# Reading a minibinder's interface with a GCN5-related N-acetyltransferase

The target is a GCN5-related N-acetyltransferase from Methanoplanus, and its sequence here may cover just one domain.

Target sequence: METGIYRDSDFSGILSLDSQSGTDSYASAVYFRHAASIHADTFLVARDEERNIAGYCIGGIIPGNPEDGWILKIYVDCQRRHEGIGRRLLEETIGVLEDSGVKKICLTVSPANEPALLLYQRYGFTPEERIKDYFGEGEDRFLMVRNKSHPEV

The site includes a target helix carrying E114, P115, L117, L118 and Q121, and strands carrying P127 to R130, F142 and M144. A target loop containing R81 and H82 lies nearby.

The binder is a helical miniprotein of 74 residues, which starts as: MKIEDLSDEELEEFLFLIKKYIRLMFEYETKQSKGDPALADGMRKIFEELKDKFGFENIDEAKKLFEDIYDDLI

All structures and effects described here are computed rather than measured. Each mutant is made from the best design so far, called the parent sequence, and compared with it.

## The binder's first and third helices

Q: Is it true, as my colleague thinks, that F26L+E67Y is predicted to bind more poorly than the parent sequence?

A: Yes, far more poorly in the prediction. Binder F26, in the first helix, lies against target L117, L118, Q121, P127, F142 and M144, while E67, in the third, touches target L118. The mutant cannot be placed reliably on the target, so its contacts are unknown. Taking an aromatic ring from such a hydrophobic patch is a plausible cause, though E67Y may contribute.

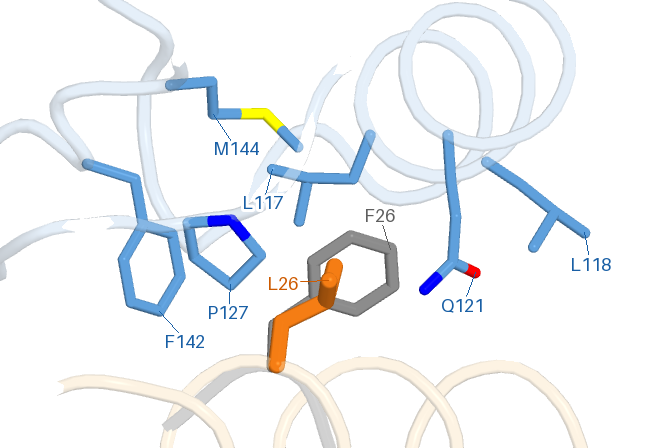
F26L beside target L117, L118, Q121, P127, F142 and M144, with the old side chain gray, the new one orange and target residues blue. Only one of the repeated predictions is pictured each time, with dashes for its possible hydrogen bonds; the discussion ignores those that don't recur across predictions.

Q: How does K19R+D72E alter the way the binder recognises the target?

A: Predicted recognition is about the same, and neither edit is kept. In the first helix, arginine retains the contact K19 makes with target E114 and adds a salt bridge, without evident benefit. In the binder's tail, D72 only grazes target R81 and H82, and glutamate finds no lasting partner.

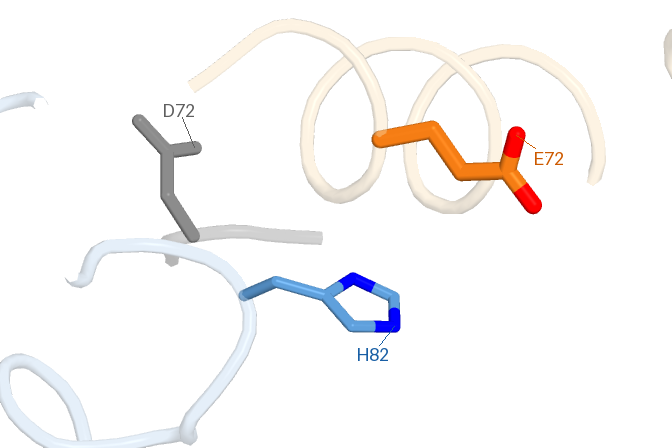
D72E near target H82, with the old binder laid onto the new pose.

Q: Will the modelled target be bound less tightly after E67D+L73R?

A: No, about equally tightly by prediction, so the starting design remains the parent sequence. Binder D67 still touches target L118 and forms a salt bridge with target R122. In the tail, R73 keeps leucine's contact with target P115 but also meets target R81, bringing positive charges together. The attraction and repulsion may cancel, or both may matter little.

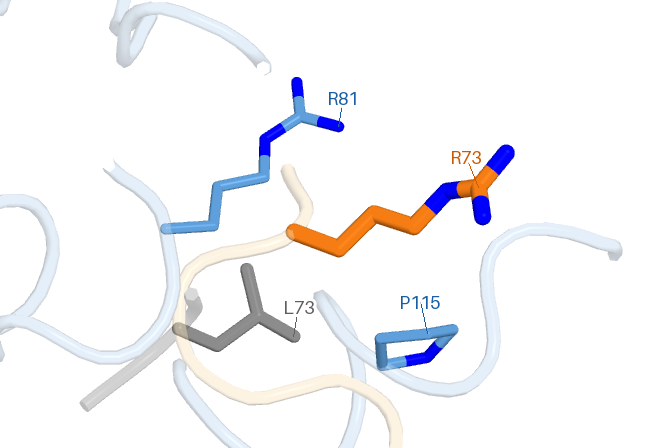
L73R beside target R81 and P115, with the old binder laid onto the new pose.

## The third helix, the tail and the target's strands

Q: My colleague expects K63I+Y70N to bind more poorly than the parent sequence. Do you agree?

A: No, it is predicted to bind more strongly, and both edits are carried forward. In the third helix, K63 only brushes target L118 and Q121, whereas isoleucine settles against L118, a natural hydrophobic partner. Further along, N70 touches target P115 as tyrosine does, and binder D71 gains a backbone hydrogen bond to target H82. Better packing at 63 or extra room for the tail could explain the gain, but neither edit is tested alone.

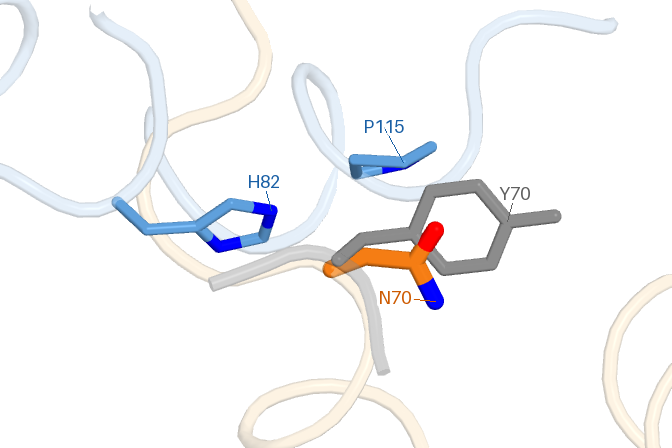
Y70N with target H82 and P115.

Q: What does I63Y+D72E do to recognition of the target?

A: Predicted recognition worsens. Binder Y63 touches target L118 as isoleucine does. In this parent sequence, however, binder D72 hydrogen-bonds to the backbone of target G84, I85, G86 and R87, at the start of a helix, where exposed amides commonly welcome a carboxylate. The longer glutamate merely skims target R81 and H82, and binder D71 loses its bond to H82. D72E may be costly now, though tolerated earlier, because the tail has a fit to lose.

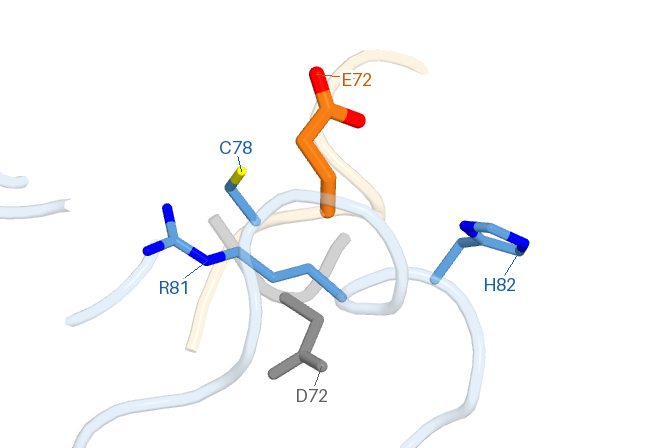
D72E near target C78, R81 and H82, with the old binder laid onto the new pose.

Q: Should we expect a looser hold on the target after T30S+D72S?

A: Yes, the computed hold is looser. Binder T30, in the loop after the first helix, touches target P127, E128, E129 and F142. Serine, lacking the methyl group, keeps only P127. In the tail, S72 gives up the target's G84 to R87 stretch for packing and a backbone hydrogen bond with H82, while binder D71 loses its own bond there. Either edit could account for the decline.

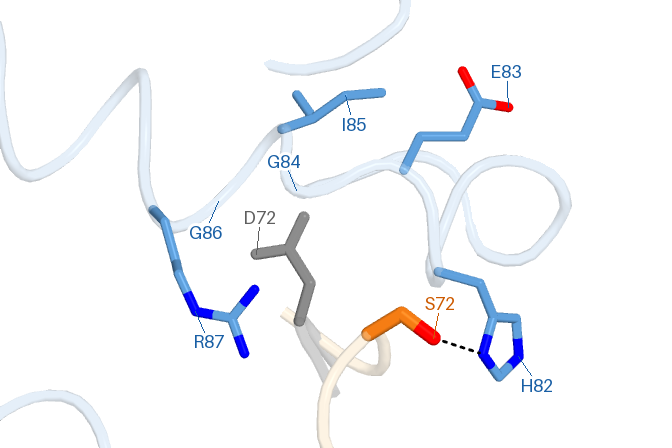
D72S beside target H82, E83, G84, I85, G86 and R87.

Q: Does the prediction support my colleague's view that E29Q+L73Q binds more poorly?

A: No, predicted binding is stronger, and this mutant becomes the parent sequence. At the end of the first helix, Q29 sheds a negative charge and stays against target P127. In the tail, Q73 keeps leucine's contact with target P115 but not with H82. Binder E27 also gains contact with target F142. These modest shifts do not clearly explain the improvement.

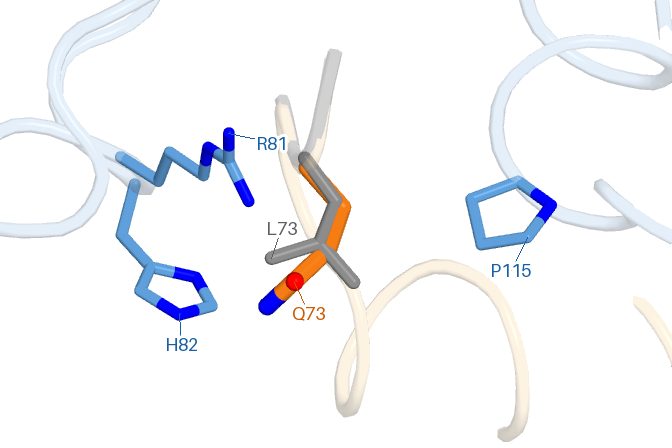
L73Q with target R81, H82 and P115.

## The aromatic positions and the supporting fold

Q: How is recognition affected by F26L+Q29L?

A: Predicted recognition becomes far worse. Binder L26 still reaches target L117, P127 and F142 but loses L118, Q121 and M144. Binder L29 stays on target P127. Elsewhere, binder E27 leaves target F142 and binder D71 comes to rest against target H82. Both mutants containing F26L fare very badly, which suggests that leucine, although hydrophobic, cannot span this patch as the ring does.

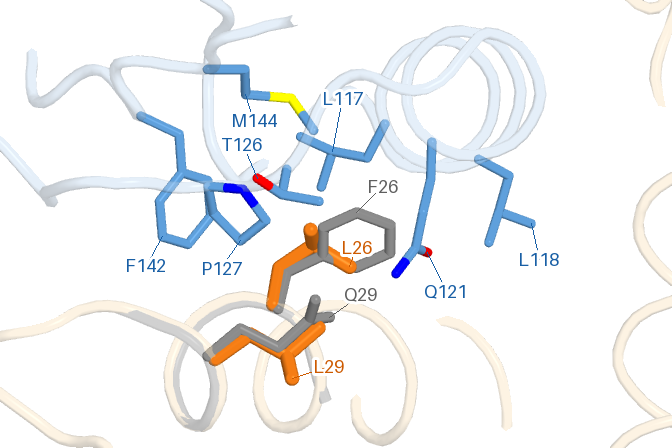
F26L+Q29L among target L117, L118, Q121, T126, P127, F142 and M144.

Q: Is the target predicted to be bound less tightly after F26S+F66I?

A: Yes, much less tightly in the model. Binder S26 touches target L117 and F142 and hydrogen-bonds to Q121, but loses the ring's other partners. In the third helix, F66 covers target E114, P115 and L118, while isoleucine reaches only L118. Binder R23 and I63 also lose target A112 and L118 respectively. New contacts from binder Q29 to target T126 and binder D72 to target H82 apparently cannot replace so much packing.

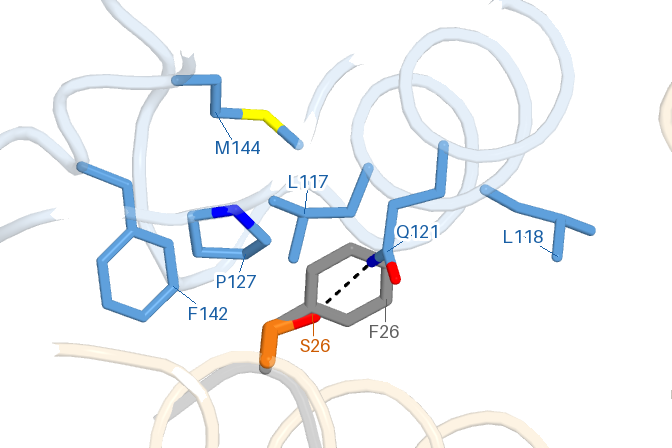
F26S facing target L117, L118, Q121, P127, F142 and M144.

Q: My colleague expects I46T+N58S to weaken binding. What is your opinion?

A: Predicted binding is comparable, and the parent sequence stays. Binder position 46 sits in the second helix and 58 in a loop. Neither has a persistent target contact before or after, which probably explains the indifference.

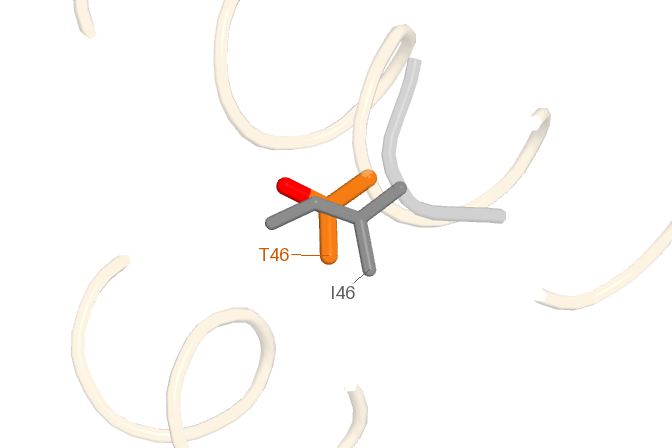
I46T, with no target residue close enough to be drawn.

Q: How does R23E+F66E change the binder's recognition of its target?

A: Modelled recognition worsens greatly. Binder R23, in the first helix, touches target A112 and forms a salt bridge with E114. Glutamate turns instead to target P111 and pairs with R130. Binder E66 loses the ring's packing and puts a negative charge near target E114, although binder K19 gains a salt bridge to that residue. Lost packing and repulsion at 66 are likely causes, but the charge reversal at 23 may contribute.

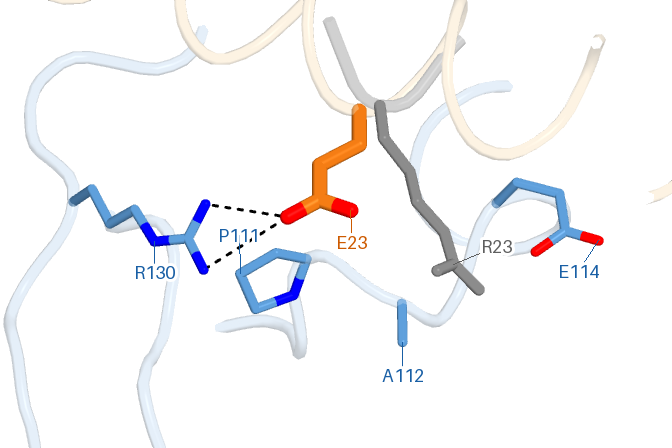
R23E with target P111, A112, E114 and R130.

## Along the target's helix and strands

Q: Will K19H+N70V loosen the predicted grip on the target?

A: Yes, the predicted grip loosens. Binder H19 keeps lysine's contact with target E114 and adds a hydrogen bond, while V70 touches target P115 as asparagine does. The contacts do not explain this loss.

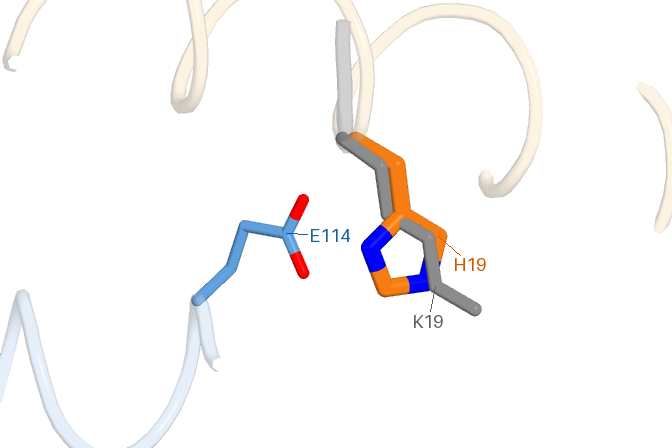
K19H beside target E114.

Q: Is my colleague justified in expecting poorer binding from Q29E+F66P?

A: Yes, computed binding is far poorer. Binder position 29 regains its charge and stays on target P127. Proline at 66 has no lasting target contact, and binder E67 and N70 lose target L118 and P115 respectively. Binder I69 moves against target E114 and L118, and binder R23 bonds to the backbone of target A112. Proline probably distorts the third helix as well as removing the ring, though its effect is not isolated.

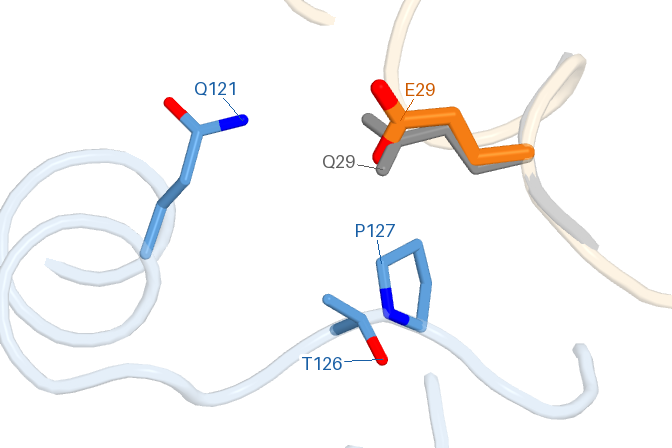
Q29E near target Q121, T126 and P127.

Q: What happens to recognition with R23L+D71Q?

A: Predicted recognition is essentially unchanged, and the edits are not kept. Binder L23 trades target A112 and the E114 salt bridge for hydrophobic contact with F142. Binder Q71 loses the backbone bonding to target H82 and only grazes R81. Neither lost interaction seems indispensable, although the new packing may compensate.

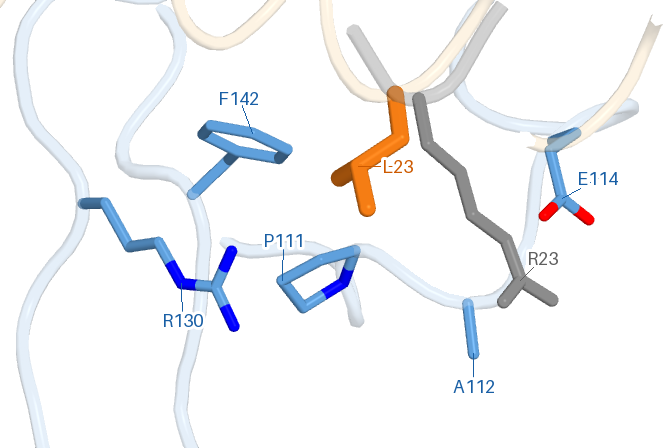
R23L among target P111, A112, E114, R130 and F142.

Q: Will the target be held less tightly in the model after E27P+Q29R?

A: Yes, far less tightly by prediction. Binder P27 still touches target F142 but loses glutamate's salt bridge with R130. Binder R29 stays on target P127 and adds a hydrogen bond to Q121, while binder D72 gains contact with target H82. The missing charge pair, or proline's strain on the helix beside binder F26, may outweigh these additions. Arginine could also share the blame.

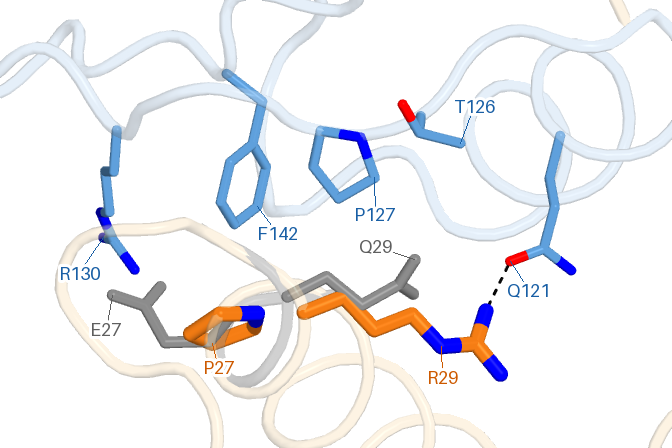
E27P+Q29R with target Q121, T126, P127, R130 and F142.

Q: Would you expect, as my colleague does, that Q29I+I69L binds more poorly?

A: Yes, the prediction agrees with your colleague. Binder I29 touches target P127 just as glutamine does, and position 69, in the third helix, has no stable target contact with either side chain. The contacts offer no clear reason for the decline.

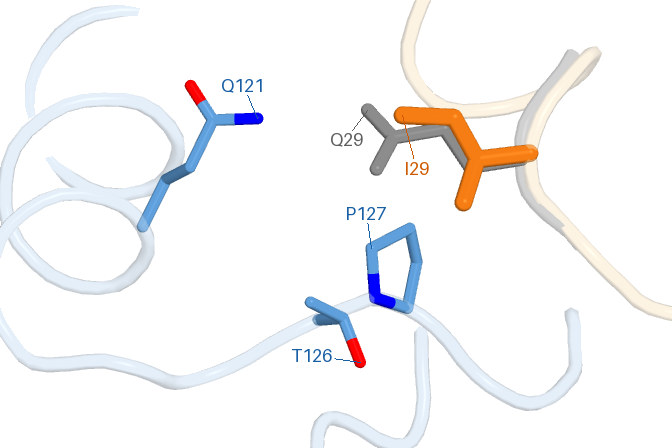
Q29I beside target Q121, T126 and P127.

## The whole interface

The best design carries K63I+Y70N and E29Q+L73Q. It is predicted to bind better than the starting design, and its interface is modelled with confidence.

Final sequence: MKIEDLSDEELEEFLFLIKKYIRLMFEYQTKQSKGDPALADGMRKIFEELKDKFGFENIDEAIKLFEDINDDQI

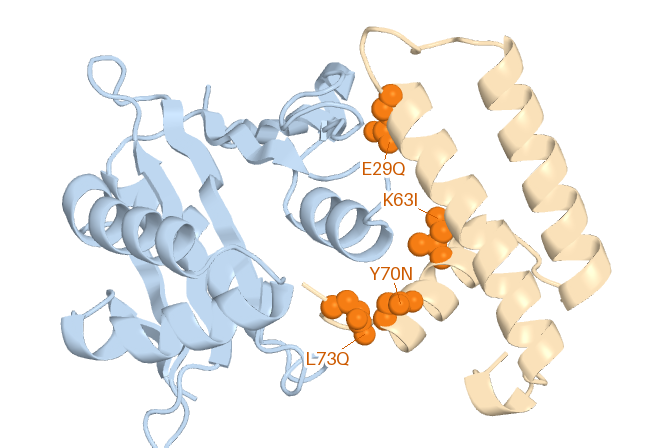
The final complex, with the target pale blue, the binder pale orange and side chains that differ from the start as orange spheres.

The predictions favor phenylalanine at binder positions 26 and 66, the first spanning the target patch around L117, L118, F142 and M144, the second covering target E114, P115 and L118. Every mutant replacing either fares far worse, although each also carries another edit.

Around these rings, they favor binder E27 paired with target R130, threonine at 30 against the target's strands, and a short carboxylate at 72 reaching the backbone near target G84. Hydrophobic I63 on target L118 and the small polar N70 on target P115 are favored as a pair, as are neutral glutamines at 29 and 73. Binder positions 23, 46, 58 and 71 appear more forgiving.

The predictions argue against shrinking or charging the aromatic positions, putting proline in the contacting helices, and altering D72 once the tail is seated. They also suggest that an added salt bridge or hydrogen bond is no assurance of a better design.